# Fitting a nanobody to an acidic, partly oily site on TsaE

This site on Helicobacter TsaE, a tRNA threonylcarbamoyladenosine biosynthesis protein, mixes leucines, methionines and aromatic rings with many glutamates. Nonpolar groups favor burial, while carboxylates need water or a polar partner, and a binder has to accommodate both.

Target sequence: MRANLDELDKVAAAILKDDFKGVVLLKGVVGSGKTTLVQACLKHLGLDIQATSPTFSLMHAYSESVFHYDFYMRDLEACLELGMLECLLEKGIHFVEWGDEKLEKILKKYDLAIKVVEIKTESTSRFYTIKIA

Starting nanobody: QVQLQESGGGLVQAGGSLRLSCAASGTISRRNVMGWYRQAPGKEREFVATISRRGSTRYADSVKGRFTISRDNAKNTVYLQMNSLKPEDTAVYYCAVVDWGGELHIYWGQGTQVTVSS

Predicted complex (target, then binder):
Amino acid sequence: MRANLDELDKVAAAILKDDFKGVVLLKGVVGSGKTTLVQACLKHLGLDIQATSPTFSLMHAYSESVFHYDFYMRDLEACLELGMLECLLEKGIHFVEWGDEKLEKILKKYDLAIKVVEIKTESTSRFYTIKIA
Amino acid sequence: QVQLQESGGGLVQAGGSLRLSCAASGTISRRNVMGWYRQAPGKEREFVATISRRGSTRYADSVKGRFTISRDNAKNTVYLQMNSLKPEDTAVYYCAVVDWGGELHIYWGQGTQVTVSS
């Protein structure tokens, strides 16, 4: 779906429809709007909190059931072995920046619901592809 | 702050057994995992086992079937029962607590030496 910044509520509603619980893998280049989309999702969930990418802290908990991860600077396998897998298995919604297909395969083994959201930049708007994995 | 104290390490003959204990002092959230890691001289620290508060376990392939992780939630204590020990199990064993009640925090113990003689 195509959206500009003031239409992100529609993208968030599509991602979170039917009271989705599981993992949302956010794909896009640097500056594509992954964290901005997380902000729109937090608003849709009724959370009045600023989204920030947890590049150095690995994870933010925005509530008892909403989590945000950034694996950009990290060895993913090492992070999972340090207990991040158990965090991702917690009931709730998990927004993941910079996850990869290896993470997706691991999470499928645990019967988690996974959505992949790809963001492509176009002129003054962005194109969002939402895929159930 | 969380502080971790390991005990139970020592010298043991190959084929023998040891039981490690690690008590966590301080406040940890209900969203945590406890685990064991080890580091042999000249090698990187490697994963051994983890256990969640609900008892879900994961093991490194090299220890499956020989090591058993358990925890006592009331005492905030994690245990590692090590059976059929091999010389290659010789390492410093570190206890860890990974707490994600808010932001992620990882707490490490000081380590306990395990030496397995042939």

Numbering runs sequentially along each chain and follows no antibody scheme. Every structure and binding outcome here is a prediction drawn from a computed interface, with nothing measured. Each trial makes replacements in the working design, the best nanobody so far.

## Trial 1: R31Y and L104K

What happens with tyrosine in CDR1 and lysine in CDR3?

Result: The pair is predicted to weaken binding and is dropped. Binder R31 forms a salt bridge with target E64, while binder L104 nestles against target L58, M59 and M84. The variant cannot be placed reliably. A charge in that oily patch may be costly, but neither replacement is isolated.

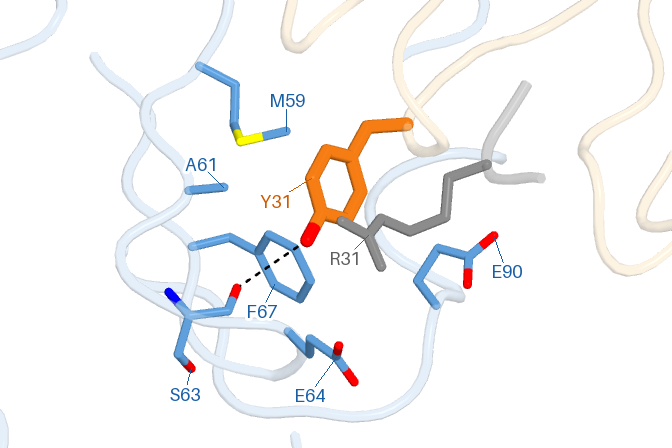
R31Y near target E64, F67 and E90, with the old side chain gray, the new one orange and target residues blue. Each close-up shows one of several predicted models, with close polar atoms joined by dashes; the description keeps to bonds found in a majority of the models.

## Trial 2: R58Q and I106T

How do two neutral, polar replacements fare?

Result: Predicted affinity is lower, so neither stays. In CDR2, R58 hydrogen-bonds to the backbone of target L80 and touches target L85; in CDR3, I106 covers target L82. Shorter side chains may lose these contacts, although the new pose is too uncertain to tell.

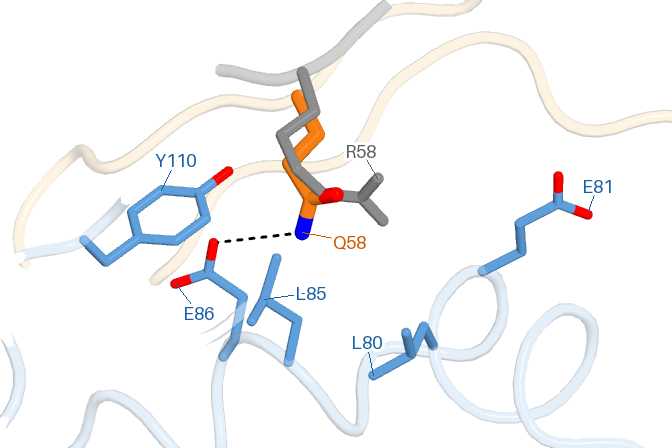
R58Q beside target L80, E81 and L85.

## Trial 3: L104G

What does removing this CDR3 side chain do?

Result: It is predicted to weaken binding, and leucine remains. No dependable pose emerges, but glycine has no side chain to lay against target L58, M59 and M84, suggesting that nonpolar bulk matters here.

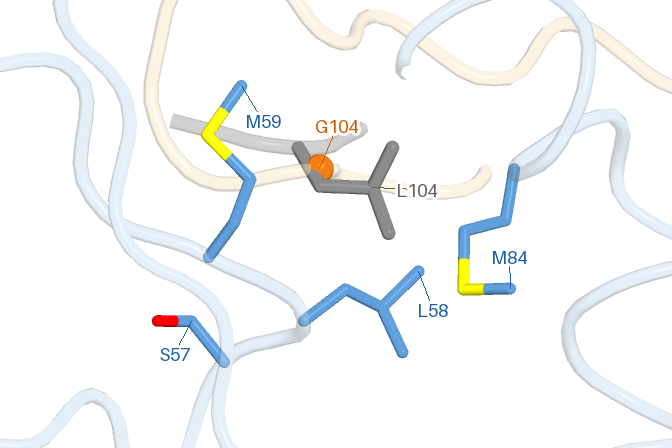
L104G with target S57, L58, M59 and M84.

## Trial 4: R31N and S56T

What follows from asparagine in CDR1 and threonine in CDR2?

Result: Predicted affinity is about the same, and the working design stands. Binder N31 only grazes target E64 and F67, giving up the salt bridge, and T56 loses serine's faint contact with target E86. Binder T50 now meets E86 as W100 leaves it, and binder I106 leaves target L82.

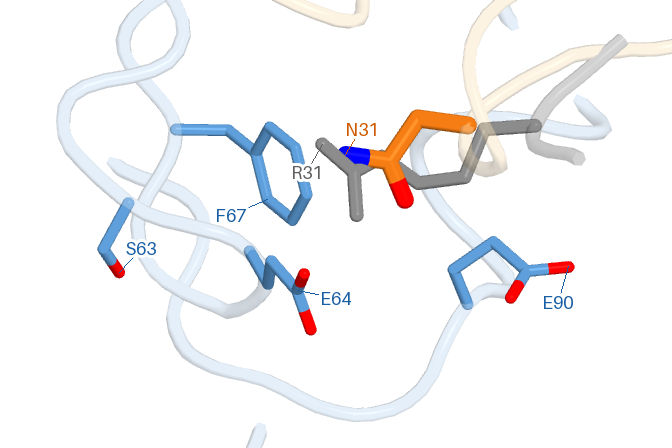
R31N near target E64, F67 and E90.

## Trial 5: R31N

What does the asparagine do alone?

Result: Predicted binding again holds roughly level, and arginine is retained. The salt bridge to target E64 dwindles to a light touch, and binder W100 loses target E86. That bridge apparently contributes little in this design.

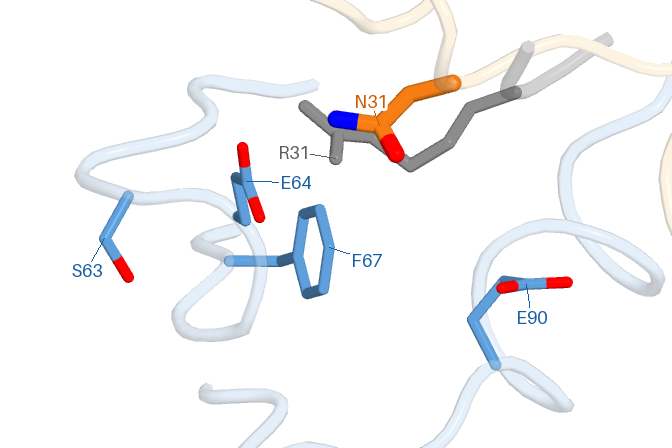
R31N with target S63, E64, F67 and E90.

## Trial 6: W100I

How does isoleucine compare with tryptophan in CDR3?

Result: Modelled affinity falls, so tryptophan stays. Its broad ring rests on target M59, E86 and C87. Isoleucine is also nonpolar but probably too small to span them, and the variant has no trustworthy pose.

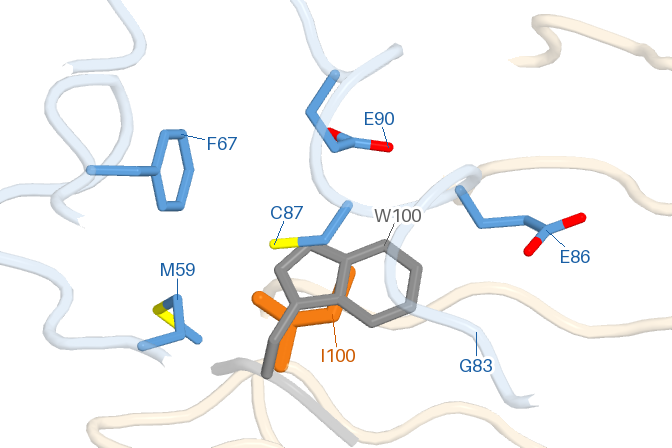
W100I among target M59, E86 and C87.

## Trial 7: V98D

What happens with an acid near the start of CDR3?

Result: Aspartate is predicted to weaken binding and is discarded. Binder V98 only brushes target L82, so little contact is at stake. The variant's placement is uncertain, but the cost may come from putting a carboxylate beside a leucine on an acidic surface.

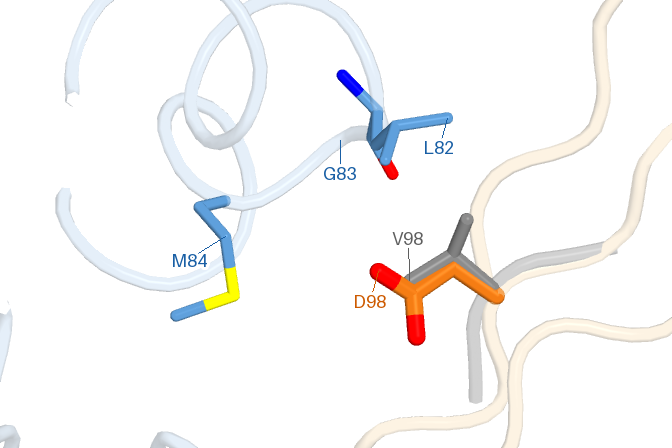
V98D laid onto the earlier design's pose, near target L82, G83 and M84.

## Trial 8: T50K

How does a positive charge at this CDR2 position fare?

Result: Predicted affinity drops, and threonine is kept. Binder T50 lightly touches target E81, which might seem a good partner for lysine. Yet no reliable pose emerges, perhaps because the longer side chain lacks room.

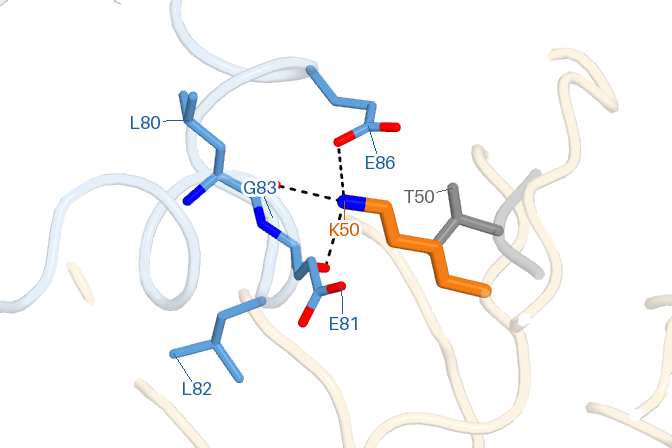
T50K near target E81, L82 and E86.

## Trial 9: G102I

What does a branched side chain do in place of this CDR3 glycine?

Result: It is predicted to strengthen binding greatly, and G102I enters the working design. The backbone hydrogen bond to target A61 persists. Elsewhere, binder R30 gains a salt bridge to target E90, while binder R31 and S52 settle against target C87 and E86, respectively. Binder R31 and V33 stop packing against target E64 and E86, and framework Y37 loses its hydrogen bond to the backbone of target E81.

Isoleucine's own contacts do not explain the gain. It may restrict the loop and shift how the nanobody sits.

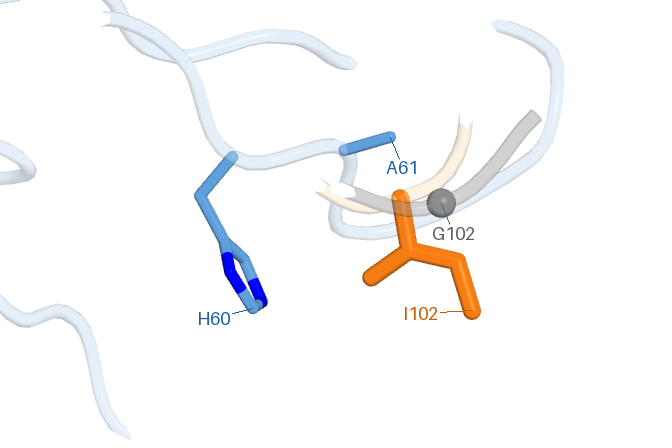
G102I beside target H60 and A61.

## Trial 10: R31N and V98E

What comes of pairing asparagine in CDR1 with glutamate in CDR3?

Result: Predicted affinity is far lower, and both are rejected. In the working design, R31 pairs with target E64 and lies against F67, C87 and E90, while binder V98 presses on target L82. The variant has no clear placement. An acid at 98 is again suspect, but R31 now has more contacts to lose.

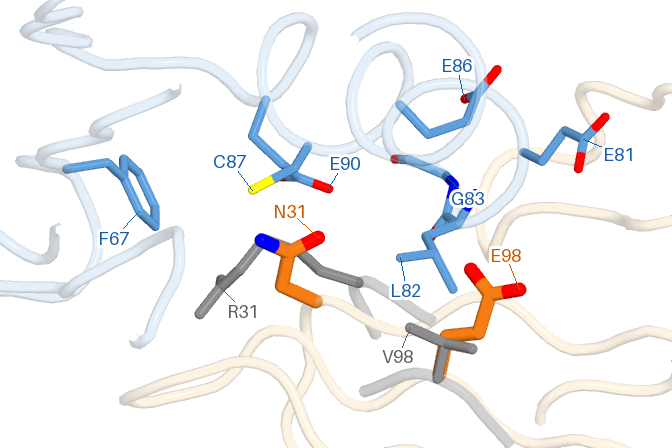
R31N and V98E with target F67, L82, C87 and E90.

## Trial 11: L104N

How does a polar side chain of similar size compare with leucine?

Result: It is predicted to weaken binding sharply and is not kept. Binder L104 rests on target L58; asparagine instead contacts target M59 and hydrogen-bonds to its backbone. Binder I102 loses its bond to target A61, and binder R31 and E103 lose target C87 and S57. The new bond seemingly cannot repay this disruption.

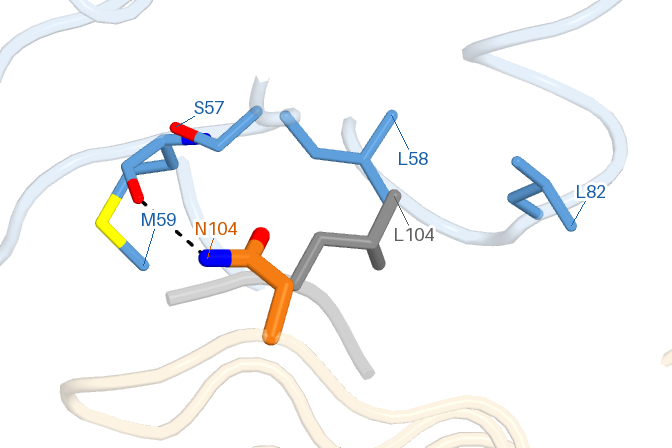
L104N near target S57, L58 and M59.

## Trial 12: L104M

What about methionine at the same position?

Result: Predicted affinity is higher, and L104M is carried forward. Methionine keeps the contact with target L58 and adds a backbone-to-backbone hydrogen bond with target S57. Its flexible, nonpolar chain may let the loop settle while preserving the oily contact.

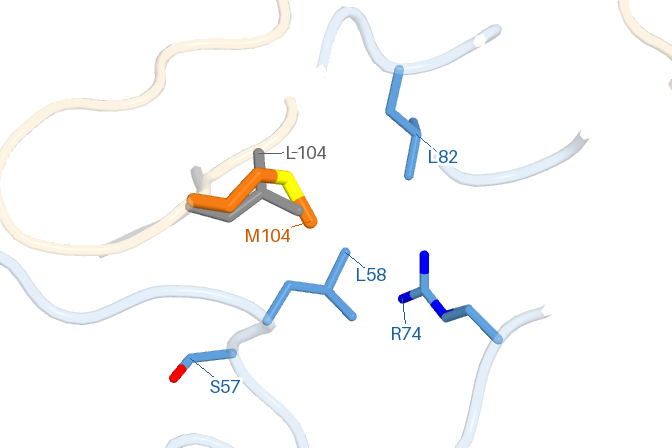
L104M with target S57, L58, R74 and L82.

## Trial 13: I106G

What does glycine do late in CDR3?

Result: Computed affinity falls steeply, so isoleucine stays. The side chain covering target L82 is gone, and the complex cannot be modelled with confidence. Lost packing and a looser loop are both plausible causes.

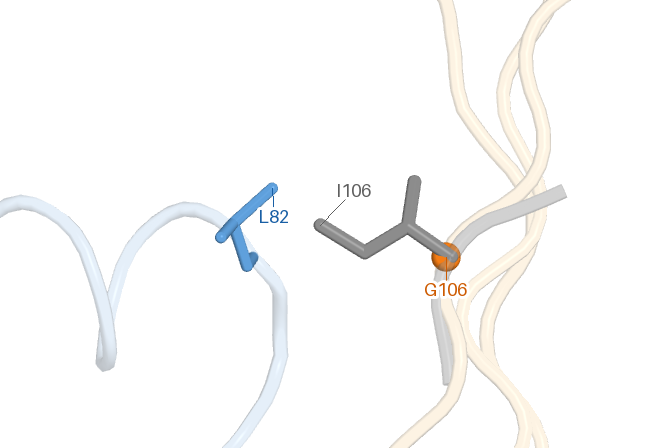
I106G beside target L82.

## Trial 14: S52N and I106P

How do asparagine in CDR2 and proline in CDR3 fare together?

Result: They are predicted to weaken binding greatly and are set aside. Binder N52 hydrogen-bonds to target E86, which serine rests against, and binder V33 also reaches E86. Proline, however, loses target L82. That loss fits the glycine result, though asparagine may share the blame.

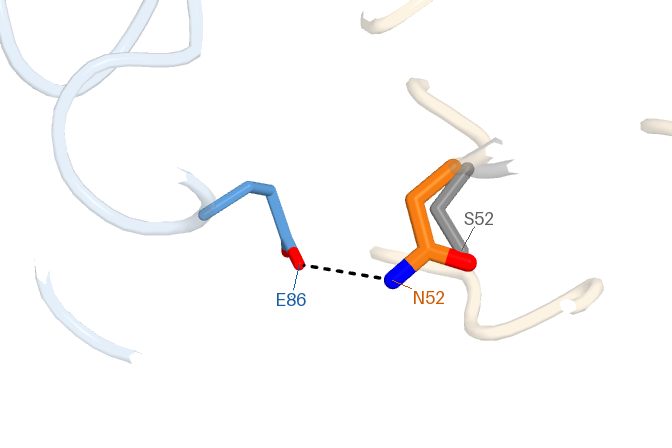
S52N near target E86, with the old binder laid onto the new pose.

## Trial 15: R54K and S56R

What happens when CDR2 takes a lysine and a new arginine?

Result: The pair is predicted to strengthen binding and joins the working design. Binder R54 only skims target L89 and E90, and lysine makes no lasting contact. Binder R56 forms a salt bridge with target E86, where S56 has no steady partner, and binder S52 gains a hydrogen bond to the same glutamate. Arginine's reach is a plausible explanation, but neither replacement is tested alone.

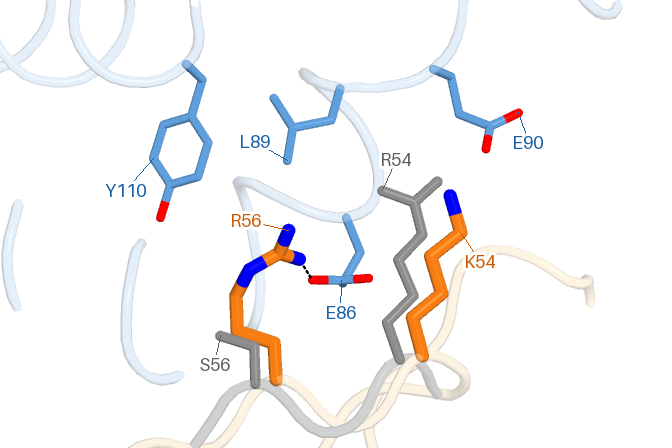
S56R and R54K with target E86, L89 and E90.

## Trial 16: R30K and R31Y

What follows from replacing both CDR1 arginines?

Result: Predicted affinity is much lower, and the arginines remain. Binder K30 loses the salt bridge to target E90, which binder K54 takes up. Tyrosine retains target F67 and E90, but neither it nor binder W100 holds target C87. Either replacement could be responsible.

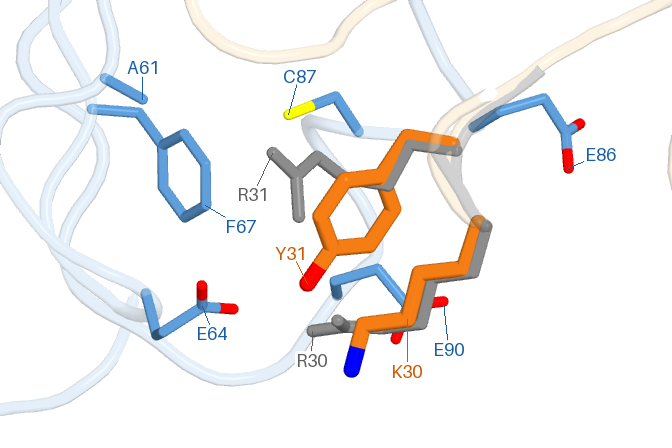
R31Y and R30K near target F67, C87 and E90.

## Trial 17: R31Y and I106L

How does that tyrosine fare alongside leucine in CDR3?

Result: The combination is predicted to weaken binding substantially and is dropped. Tyrosine again keeps target F67 and E90 but misses C87, and binder K54 again replaces R30 as the partner of E90. Binder L106 scarcely reaches target L82. Side-chain shape may matter at both positions, but the effects cannot be separated.

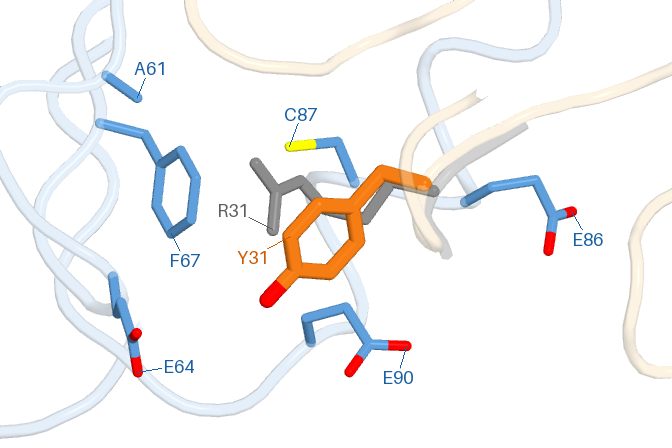
R31Y among target E64, F67, C87 and E90.

## The design with R54K, S56R, G102I and L104M

The best design overall carries these four replacements. Its predicted affinity is far higher than the starting nanobody's, and its interface is modelled with confidence.

Final sequence: QVQLQESGGGLVQAGGSLRLSCAASGTISRRNVMGWYRQAPGKEREFVATISRKGRTRYADSVKGRFTISRDNAKNTVYLQMNSLKPEDTAVYYCAVVDWGIEMHIYWGQGTQVTVSS

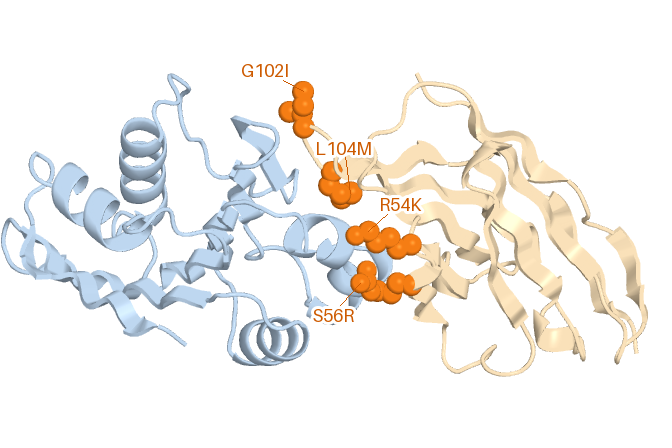
The final complex, with the target pale blue, the binder pale orange and side chains that differ from the start as orange spheres.

The predictions favor a largely nonpolar CDR3 over target L58, M59, L82 and M84. That means valine at binder position 98, broad tryptophan at 100, flexible methionine at 104 and branched isoleucine at 106. In the final model, W100 also hydrogen-bonds to the target backbone at L82 and G83. Isoleucine is preferred to glycine at 102, where the binder's backbone meets target A61.

For the glutamates, the predictions favor well-placed arginines: binder R30 pairs with target E90, binder R56 with target E86, and binder R58 with target E77. Binder S52 adds a hydrogen bond to E86, and binder R31 lies along target F67, C87 and E90.

They disfavor acids at binder position 98, a smaller side chain at 100, glycine or polar residues at 104, and loss of bulk at 106. Tyrosine at 31 is doubtful, though only tried in pairs. Positive charge also needs the right position, since lysine at 50 lowers predicted affinity even beside a glutamate.